Editing a minibinder against the arabinose operon regulatory protein

The starting design is a 91-residue minibinder whose three helices lie against a helical surface of its target, the arabinose operon regulatory protein from Eubacteriales.

Target sequence, possibly a single domain: MGTSNEYEQIFKRIISELQRCQDNYEEMLVLLLRHLLISFHRELTREHILKNEYLDHEMDNAVTFFRENYNQNINIDDYAASRGMSVSWFIRNFKKYTGSTPMQFIVGIRINNAQMLLETTTYSINEISKIVGYDNQLYFSRLFHKWKGYSPREYRKLRNKF

Starting binder: MASEKIGKKFAEAFLNVLDEEFGRPLSKKERKELEKEISKAMKELMDYYEKERKDGSDDEDDFKKQARKVIKVLLSVLIEYRKNDDDDDDD

Here is the predicted structure of the unmutated complex.
Amino acid sequence: MGTSNEYEQIFKRIISELQRCQDNYEEMLVLLLRHLLISFHRELTREHILKNEYLDHEMDNAVTFFRENYNQNINIDDYAASRGMSVSWFIRNFKKYTGSTPMQFIVGIRINNAQMLLETTTYSINEISKIVGYDNQLYFSRLFHKWKGYSPREYRKLRNKF
Amino acid sequence: MASEKIGKKFAEAFLNVLDEEFGRPLSKKERKELEKEISKAMKELMDYYEKERKDGSDDEDDFKKQARKVIKVLLSVLIEYRKNDDDDDDD
């Protein structure tokens, strides 16, 4: 339907009208130009819709992947490459979509899961840090405090003993 | 930006048809200059059309006035092709 052959025929019609200059040729040219403009607009609209669907799909895929793998070592550059995206494009659009950069999003998931473990288990702070993806307990505790306002130990005390 | 890309595509396609019909009578420089004129005119018409759509305007006399600017450019291009074709038969 909007093929290259269709446009070629319209161009040939325009040239023929310009050459012949029959009665009402200008009105015919206006109609042919409007036909082209409608066709161009339809192509732009379709392209825009498809691009938006692709963007949403890729951002949802990333969210799902990070939620399922938050406790693993995730390289954002490798993730973007595996999806055929530039790193800069991915980070920019992920932040627009979620409100956070990919690394901030992963950290948020890790801290929220750590909070749940502090509330529902008797795991040590060191064990929890490793479960959610941190080898360094001191770094984890500092990050948890930054995100929650309390150290992990303080947070557990507030929630009482198990 | 979309209008500029469309204007260039229109101009190139239009000139390609003329080149085939008239045997490529123009130099590369002359052709490029005409391409710019056609592209600019078509871009302006496309910009007007998009504004018309957004505003809900349906004044066909105004559209015809804008389209005549493109028609004048296309006529002038055809004249240049015919002028340079007099000594070179490209049937």
């Amino acid at each position: 339907m909007g093929t290259s052959n269709e446009y070629e025929q319209i161009f040939k019609r325009i040239i023929s009208e310009l050459q012949r200059c029959q009665d009402n040729y200008e009105e015919m040219l206006v109609l042919l130009l409007r036909h082209l403009l409608i066709s161009f607009h339809r192509e732009l609209t379709r392209e825009h819709i498809l691009k938006n669907e692709y963007l949403d799909h890729e951002m949802d895929n990333a969210v799902t992947f990070f939620r399922e793998n938050y406790n693993q070592n995730i390289n954002i550059d490798d993730y973007a490459a595996s999806r055929g995206m530039s790193v800069s494009w991915f980070i920019r659009n992920f932040k627009k979509y979620t409100g956070s950069t990919p690394m901030q999003f992963i950290v948020g998931i890790r801290i929220n899961n750590a909070q749940m473990l502090l509330e529902t288990t008797t795991y040590s702070i060191n064990e929890i840090s490793k479960i959610v993806g941190y080898d360094n307990q001191l770094y984890f505790s500092r990050l948890f405090h930054k995100w929650k306002g309390y150290s992990p130990r303080e947070y557990r005390k507030l929630r009482n003993k198990f | 930006m979309a209008s500029e890309k469309i204007g260039k595509k229109f101009a190139e396609a239009f000139l390609n048809v003329l080149d085939e019909e008239f045997g490529r009578p123009l130099s590369k420089k002359e052709r490029k200059e005409l391409e710019k004129e056609i592209s600019k005119a078509m871009k302006e018409l496309m910009d007007y059309y998009e504004k018309e759509r957004k505003d809900g305007s349906d004044d066909e006399d105004d559209f015809k006035k804008q389209a005549r600017k493109v028609i004048k450019v296309l006529l002038s291009v055809l004249i240049e092709y015919r002028k340079n074709d007099d000594d070179d038969d490209d049937d």

Every structure here is predicted, and every verdict on binding is calculated from those structures rather than measured.

Binder helix 1 lays nonpolar side chains along target F11, I15, L36, F40 and L44. Helix 2 covers target L33, L37 and F40 and hydrogen-bonds to H41. Helix 3 rests on target L18, L29, V30 and L33. Salt bridges to target E26 and R34 border this largely hydrophobic patch.

Each step edits the running best, initially the starting design. Edited positions always belong to the binder.

1. L to K at position 75 is favored by the calculation. The leucine rests on target L18. Lysine keeps that contact, packs against and hydrogen-bonds to target Y25, and forms a salt bridge with target E26. Its carbon chain probably stands in for leucine while its charged tip reaches polar partners. The edit is carried forward.

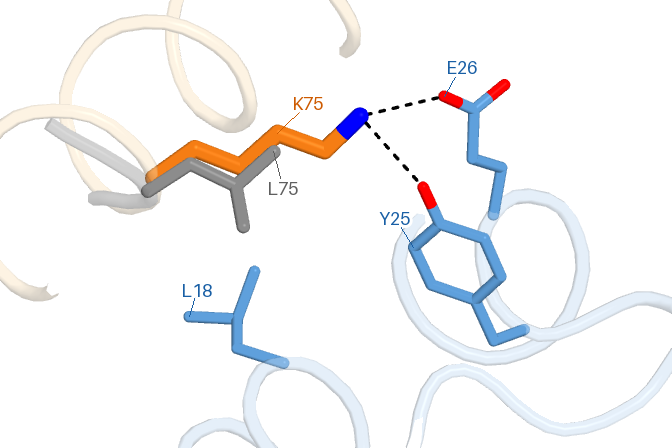
L to K at position 75, with the old side chain in gray, the new in orange, and target L18, Y25 and E26 in blue. Each close-up shows one of several predicted models, with close polar atoms joined by dashes; the discussion ignores those that don't recur across predictions.

2. R to Y at position 53 makes no appreciable difference. Tyrosine still leans on target H41 but lacks arginine's hydrogen bond to it, and binder E52 loses its salt bridge to target R34. Neither polar link seems essential here. The running best stays.

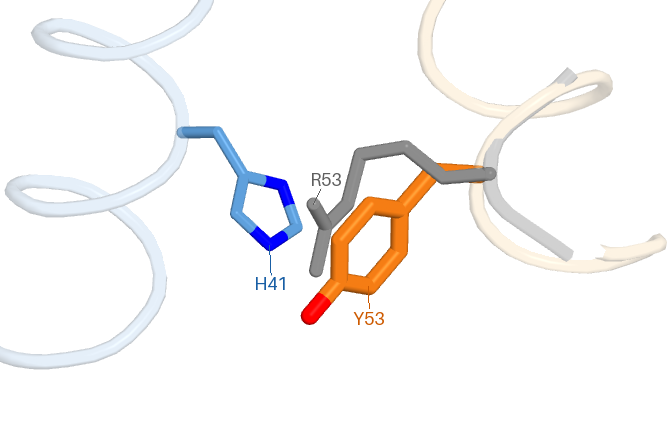
R to Y at position 53, beside target H41.

3. K to R at position 9, L to Y at 18, E to R at 52 and L to I at 74 are together strongly disfavored. The binder sits differently: its R9 hydrogen-bonds to target Y25, its I74 meets target F40, and position 18 leaves target I15. Reversing the charge at 52 removes a partner for target R34 and may repel it, but no single edit can be blamed. All are discarded.

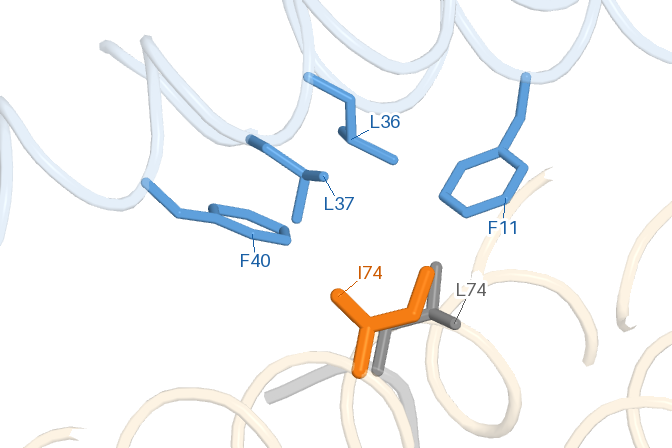
L to I at position 74, with the old binder laid onto the new pose, near target F11, L36, L37 and F40.

4. L to I at position 45, M to Y at 46, R to S at 53 and R to Y at 82 give a design the calculation disfavors. Binder Y46 adds packing and a hydrogen bond to target H41, but positions 50 and 53 lose their hydrogen bonds to it. The isoleucine no longer reaches target L33, and position 82 still only grazes target Q19. The losses may outweigh the gain, and the set is dropped.

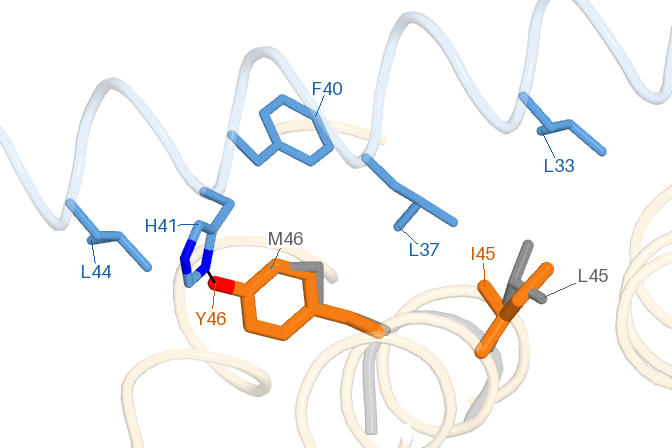
M to Y at position 46 and L to I at 45, with target L33, L37, F40, H41 and L44.

5. With E to M at position 50, the design is disfavored. Methionine touches target H41 without replacing glutamate's hydrogen bond, and binder K64 slips off target V30. A polar partner for the histidine seems useful in this setting, and glutamate stays.

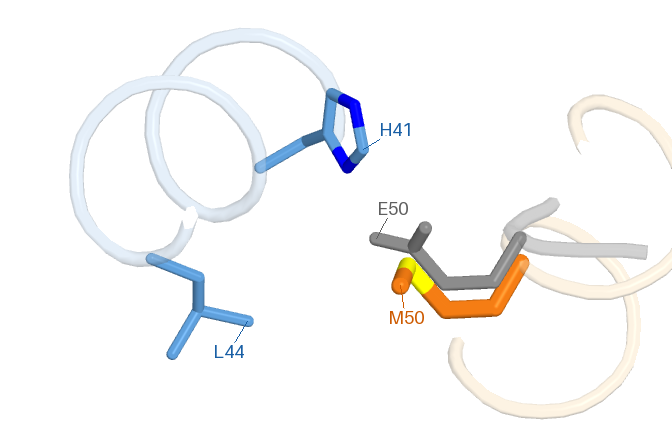
E to M at position 50, near target H41 and L44.

6. R to Y at position 82, now alone, is heavily disfavored. The arginine only brushes target Q19, yet with tyrosine the binder cannot be placed reliably. The contacts do not explain this, particularly as the same edit allows a pose in step 4. Arginine is retained.

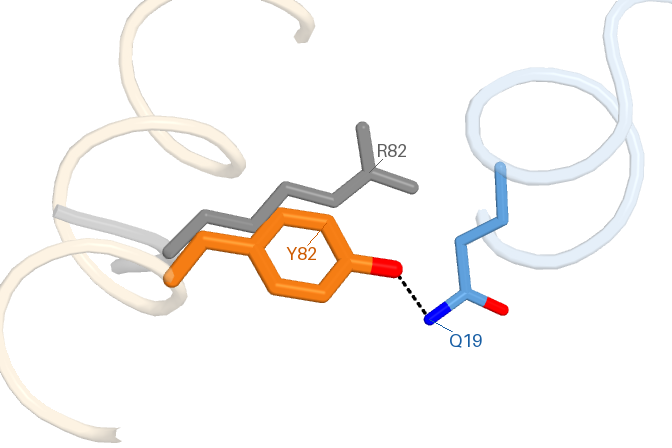
R to Y at position 82, with target Q19.

7. F to Y at position 14 and M to Y at 46 are favored as a pair. Binder Y14 keeps target I15 and adds F11. Binder Y46 stays on target L37, gives up F40 and hydrogen-bonds to H41. Meanwhile binder K75 loses its links to target Y25 and E26 in this model. Tyrosine's ring and hydroxyl plausibly suit a nonpolar surface with polar neighbors, though neither edit is isolated. Both enter the running best.

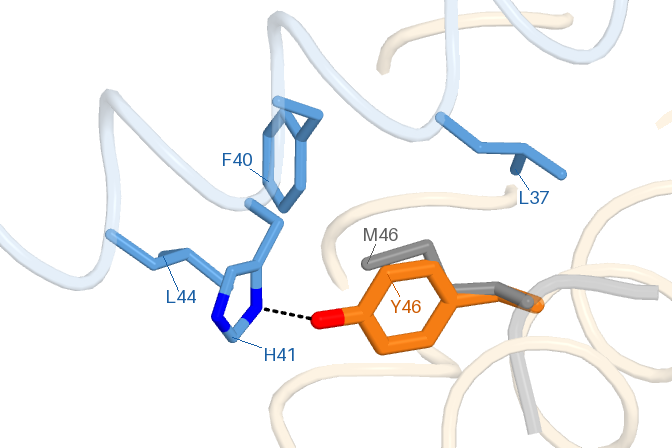
M to Y at position 46, among target L37, F40, H41 and L44.

8. I to A at position 6, V to N at 17, M to F at 42 and R to L at 53 come together, and the calculation favors them. Binder F42 lies on target L37 and F40, where the preceding model's methionine merely skims target L33. The other edits shed contacts: alanine largely withdraws from target F40, asparagine trades target E8, K12 and I15 for F11, and leucine meets target H41 without a hydrogen bond. Binder E50 also shifts from bonding to packing on that histidine, while binder K5 gains target L44 and binder Y14 gains target L18. The new ring is a plausible contributor, but the credit belongs to the set, which is carried forward.

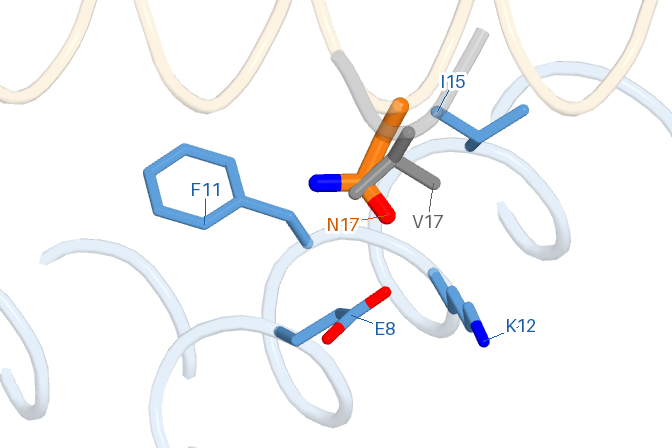
V to N at position 17, with target E8, F11, K12 and I15.

9. Y to R at position 14 with K to M at 75 is disfavored. The tyrosine spans target F11, I15 and L18, whereas arginine holds only F11, adding a hydrogen bond to its backbone. Methionine touches target L18 but forfeits the hydrogen bond to target Y25 that lysine again makes in the running best. Replacing a ring with a charge on a hydrophobic patch may be costly. Neither edit is kept.

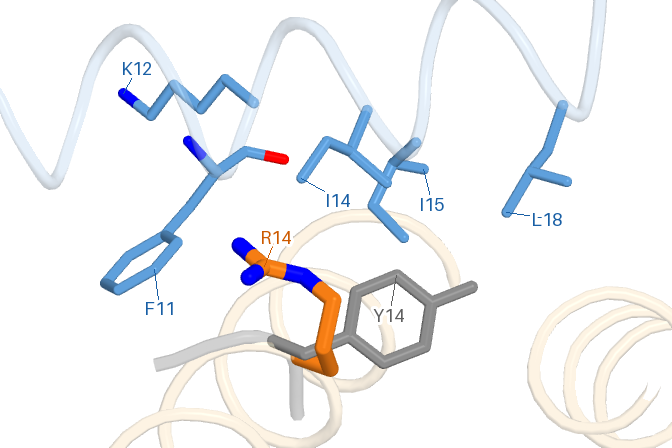
Y to R at position 14, facing target F11, K12, I14, I15 and L18.

10. K to M at position 9 and F to Q at 63 leave the prediction about level. Methionine keeps target F40 but loses Y7 and the salt bridge to E43. Glutamine gives up the ring's packing on target V30, R34 and L37. New contacts from binder Y49 to target R34 and binder A67 to target V30 may compensate, though they hardly explain so mild a result. The running best stands.

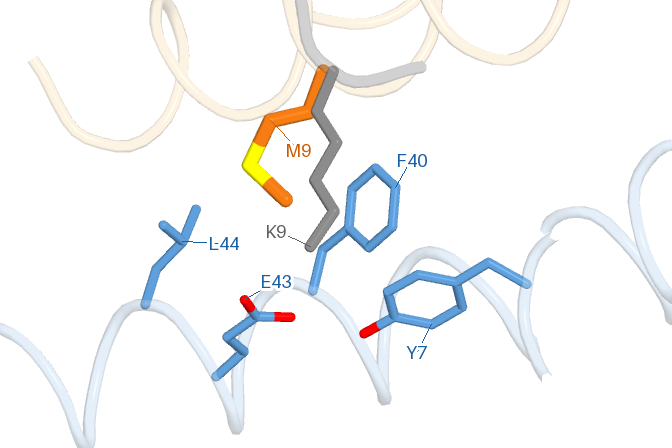
K to M at position 9, near target Y7, F40, E43 and L44.

11. D to S at position 55 and L to M at 74 are neither favored nor disfavored. Position 55 has no lasting contact in either form. Methionine settles against target I14 and L18, which leucine scarcely reaches, but the added packing brings no evident benefit. The pair is set aside.

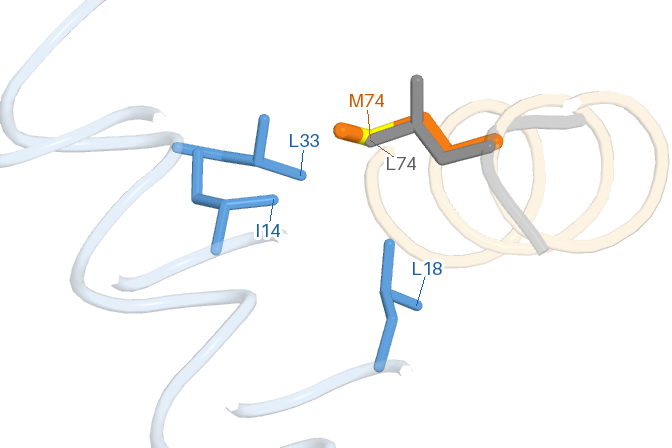
L to M at position 74, with target I14, L18 and L33.

12. After Y to F at position 14, N to L at 17, E to A at 52 and K to R at 75, the result is much the same. Phenylalanine covers the same target residues as tyrosine, suggesting that the ring does the packing. Leucine adds target E8, K12 and I15, while position 52 loses its salt bridge to target R34 and position 75 its hydrogen bond to target Y25. Binder D58 picks up target R34, so gains and losses may cancel. Nothing is carried forward.

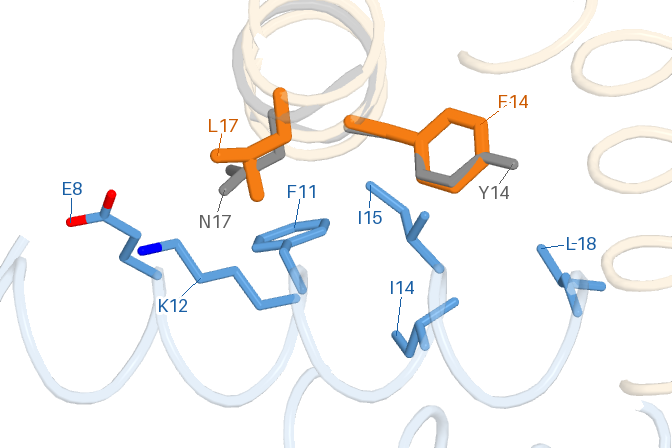
Y to F at position 14 and N to L at 17, along target E8, F11, K12, I14, I15 and L18.

13. E to S at position 52 and D to K at 86 prove neutral. Serine drops the salt bridge to target R34, binder R68 loses its bridge to target E26, and position 86 stays clear of the interface. As in steps 2 and 12, the bridge from 52 looks dispensable, perhaps because binder E60 also pairs with that arginine. The edits are not adopted.

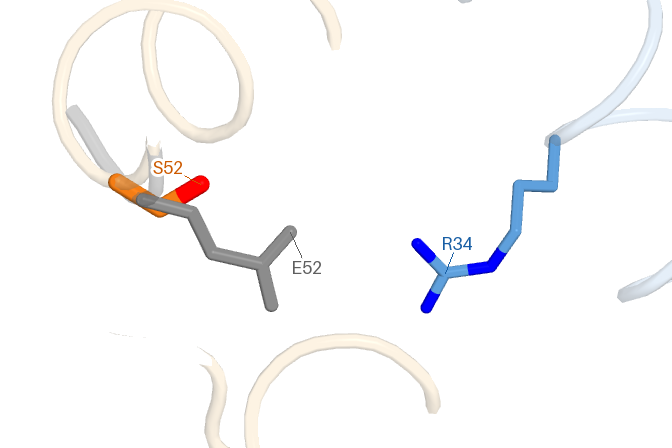
E to S at position 52, beside target R34.

14. A to E at position 6, Y to F at 46, E to L at 60 and L to F at 74 are disfavored by the calculation. Position 46 keeps target L37 and L44 but loses F40 and H41, both of which tyrosine covers in the running best. Leucine at 60 cannot form the salt bridge to target R34. Binder E6 gains target L44 and binder F74 gains target I14 and L33, but binder L45 comes off that same L33. Any of these shifts could matter, and the set is dropped.

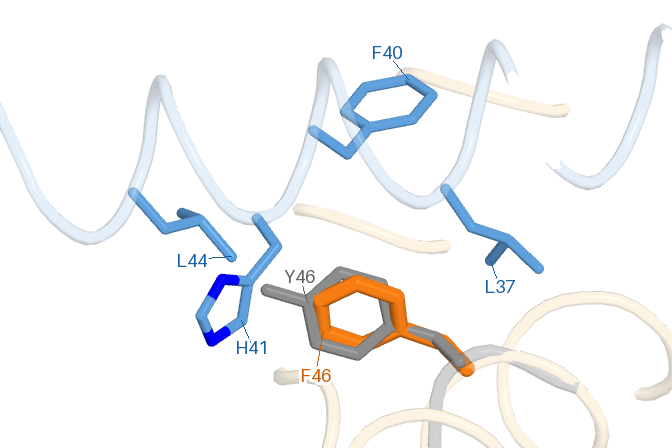
Y to F at position 46, with target L37, F40, H41 and L44.

15. D to E at position 61 leaves the calculation indifferent. Neither side chain holds a contact with the target and the charge is conserved, which probably accounts for the result. Aspartate stays.

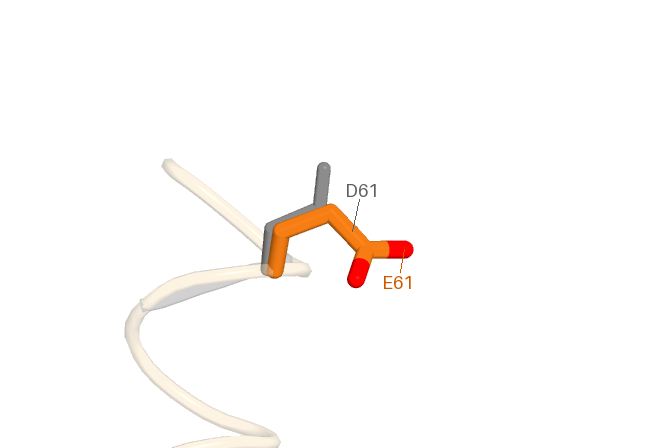
D to E at position 61, with no target residue near enough to draw.

16. K to R at position 64 is effectively a tie. Both positive side chains pair with target E27 and lie against V30, so they appear interchangeable. Binder A67 gains target V30 without evident effect. Lysine remains.

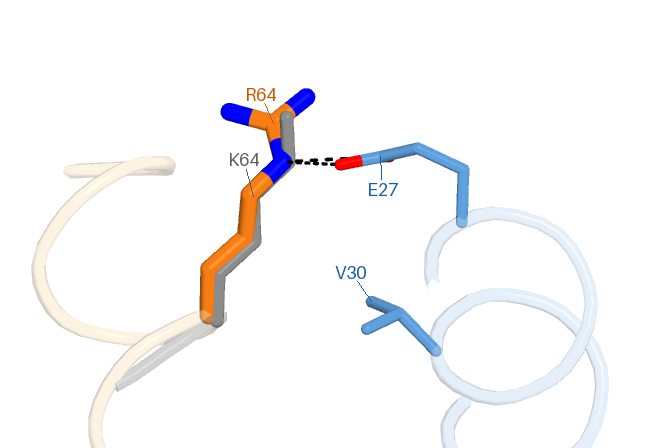
K to R at position 64, beside target E27 and V30.

The overall best is the design from step 8, which includes the edits of steps 1 and 7. The calculation favors it strongly over the start, and its interface is predicted with confidence.

Final binder: MASEKAGKKFAEAYLNNLDEEFGRPLSKKERKELEKEISKAFKELYDYYEKELKDGSDDEDDFKKQARKVIKVLKSVLIEYRKNDDDDDDD

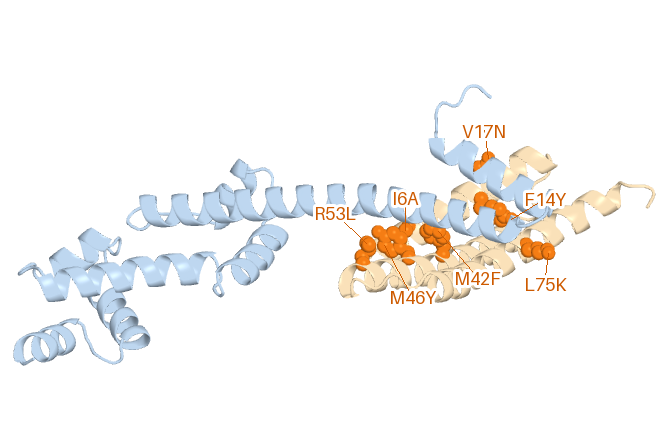
The final complex, with the target pale blue, the binder pale orange, and side chains that differ from the start as orange spheres.

For this target, the predictions favor broad hydrophobic coverage rich in aromatic rings. Binder F10 and Y14 cover the region around target F11. Binder F42, Y46 and Y49 gather around target L37, F40 and H41, while the aliphatic binder residues L45, V70 and I71 cover target L33. Support for the rings at 14, 42 and 46 comes from combined edits.

At the edges, the predictions favor lysine over leucine at 75, within reach of target Y25 and E26, and glutamate over methionine at 50, beside target H41. Position 64 accepts lysine or arginine, and 53 tolerates uncharged side chains. Individual salt bridges often appear expendable, and extra packing does not always help.

The predictions argue against tyrosine at 82 and, less certainly because other edits accompany them, against arginine at 14 or 52, isoleucine at 45 and phenylalanine at 46.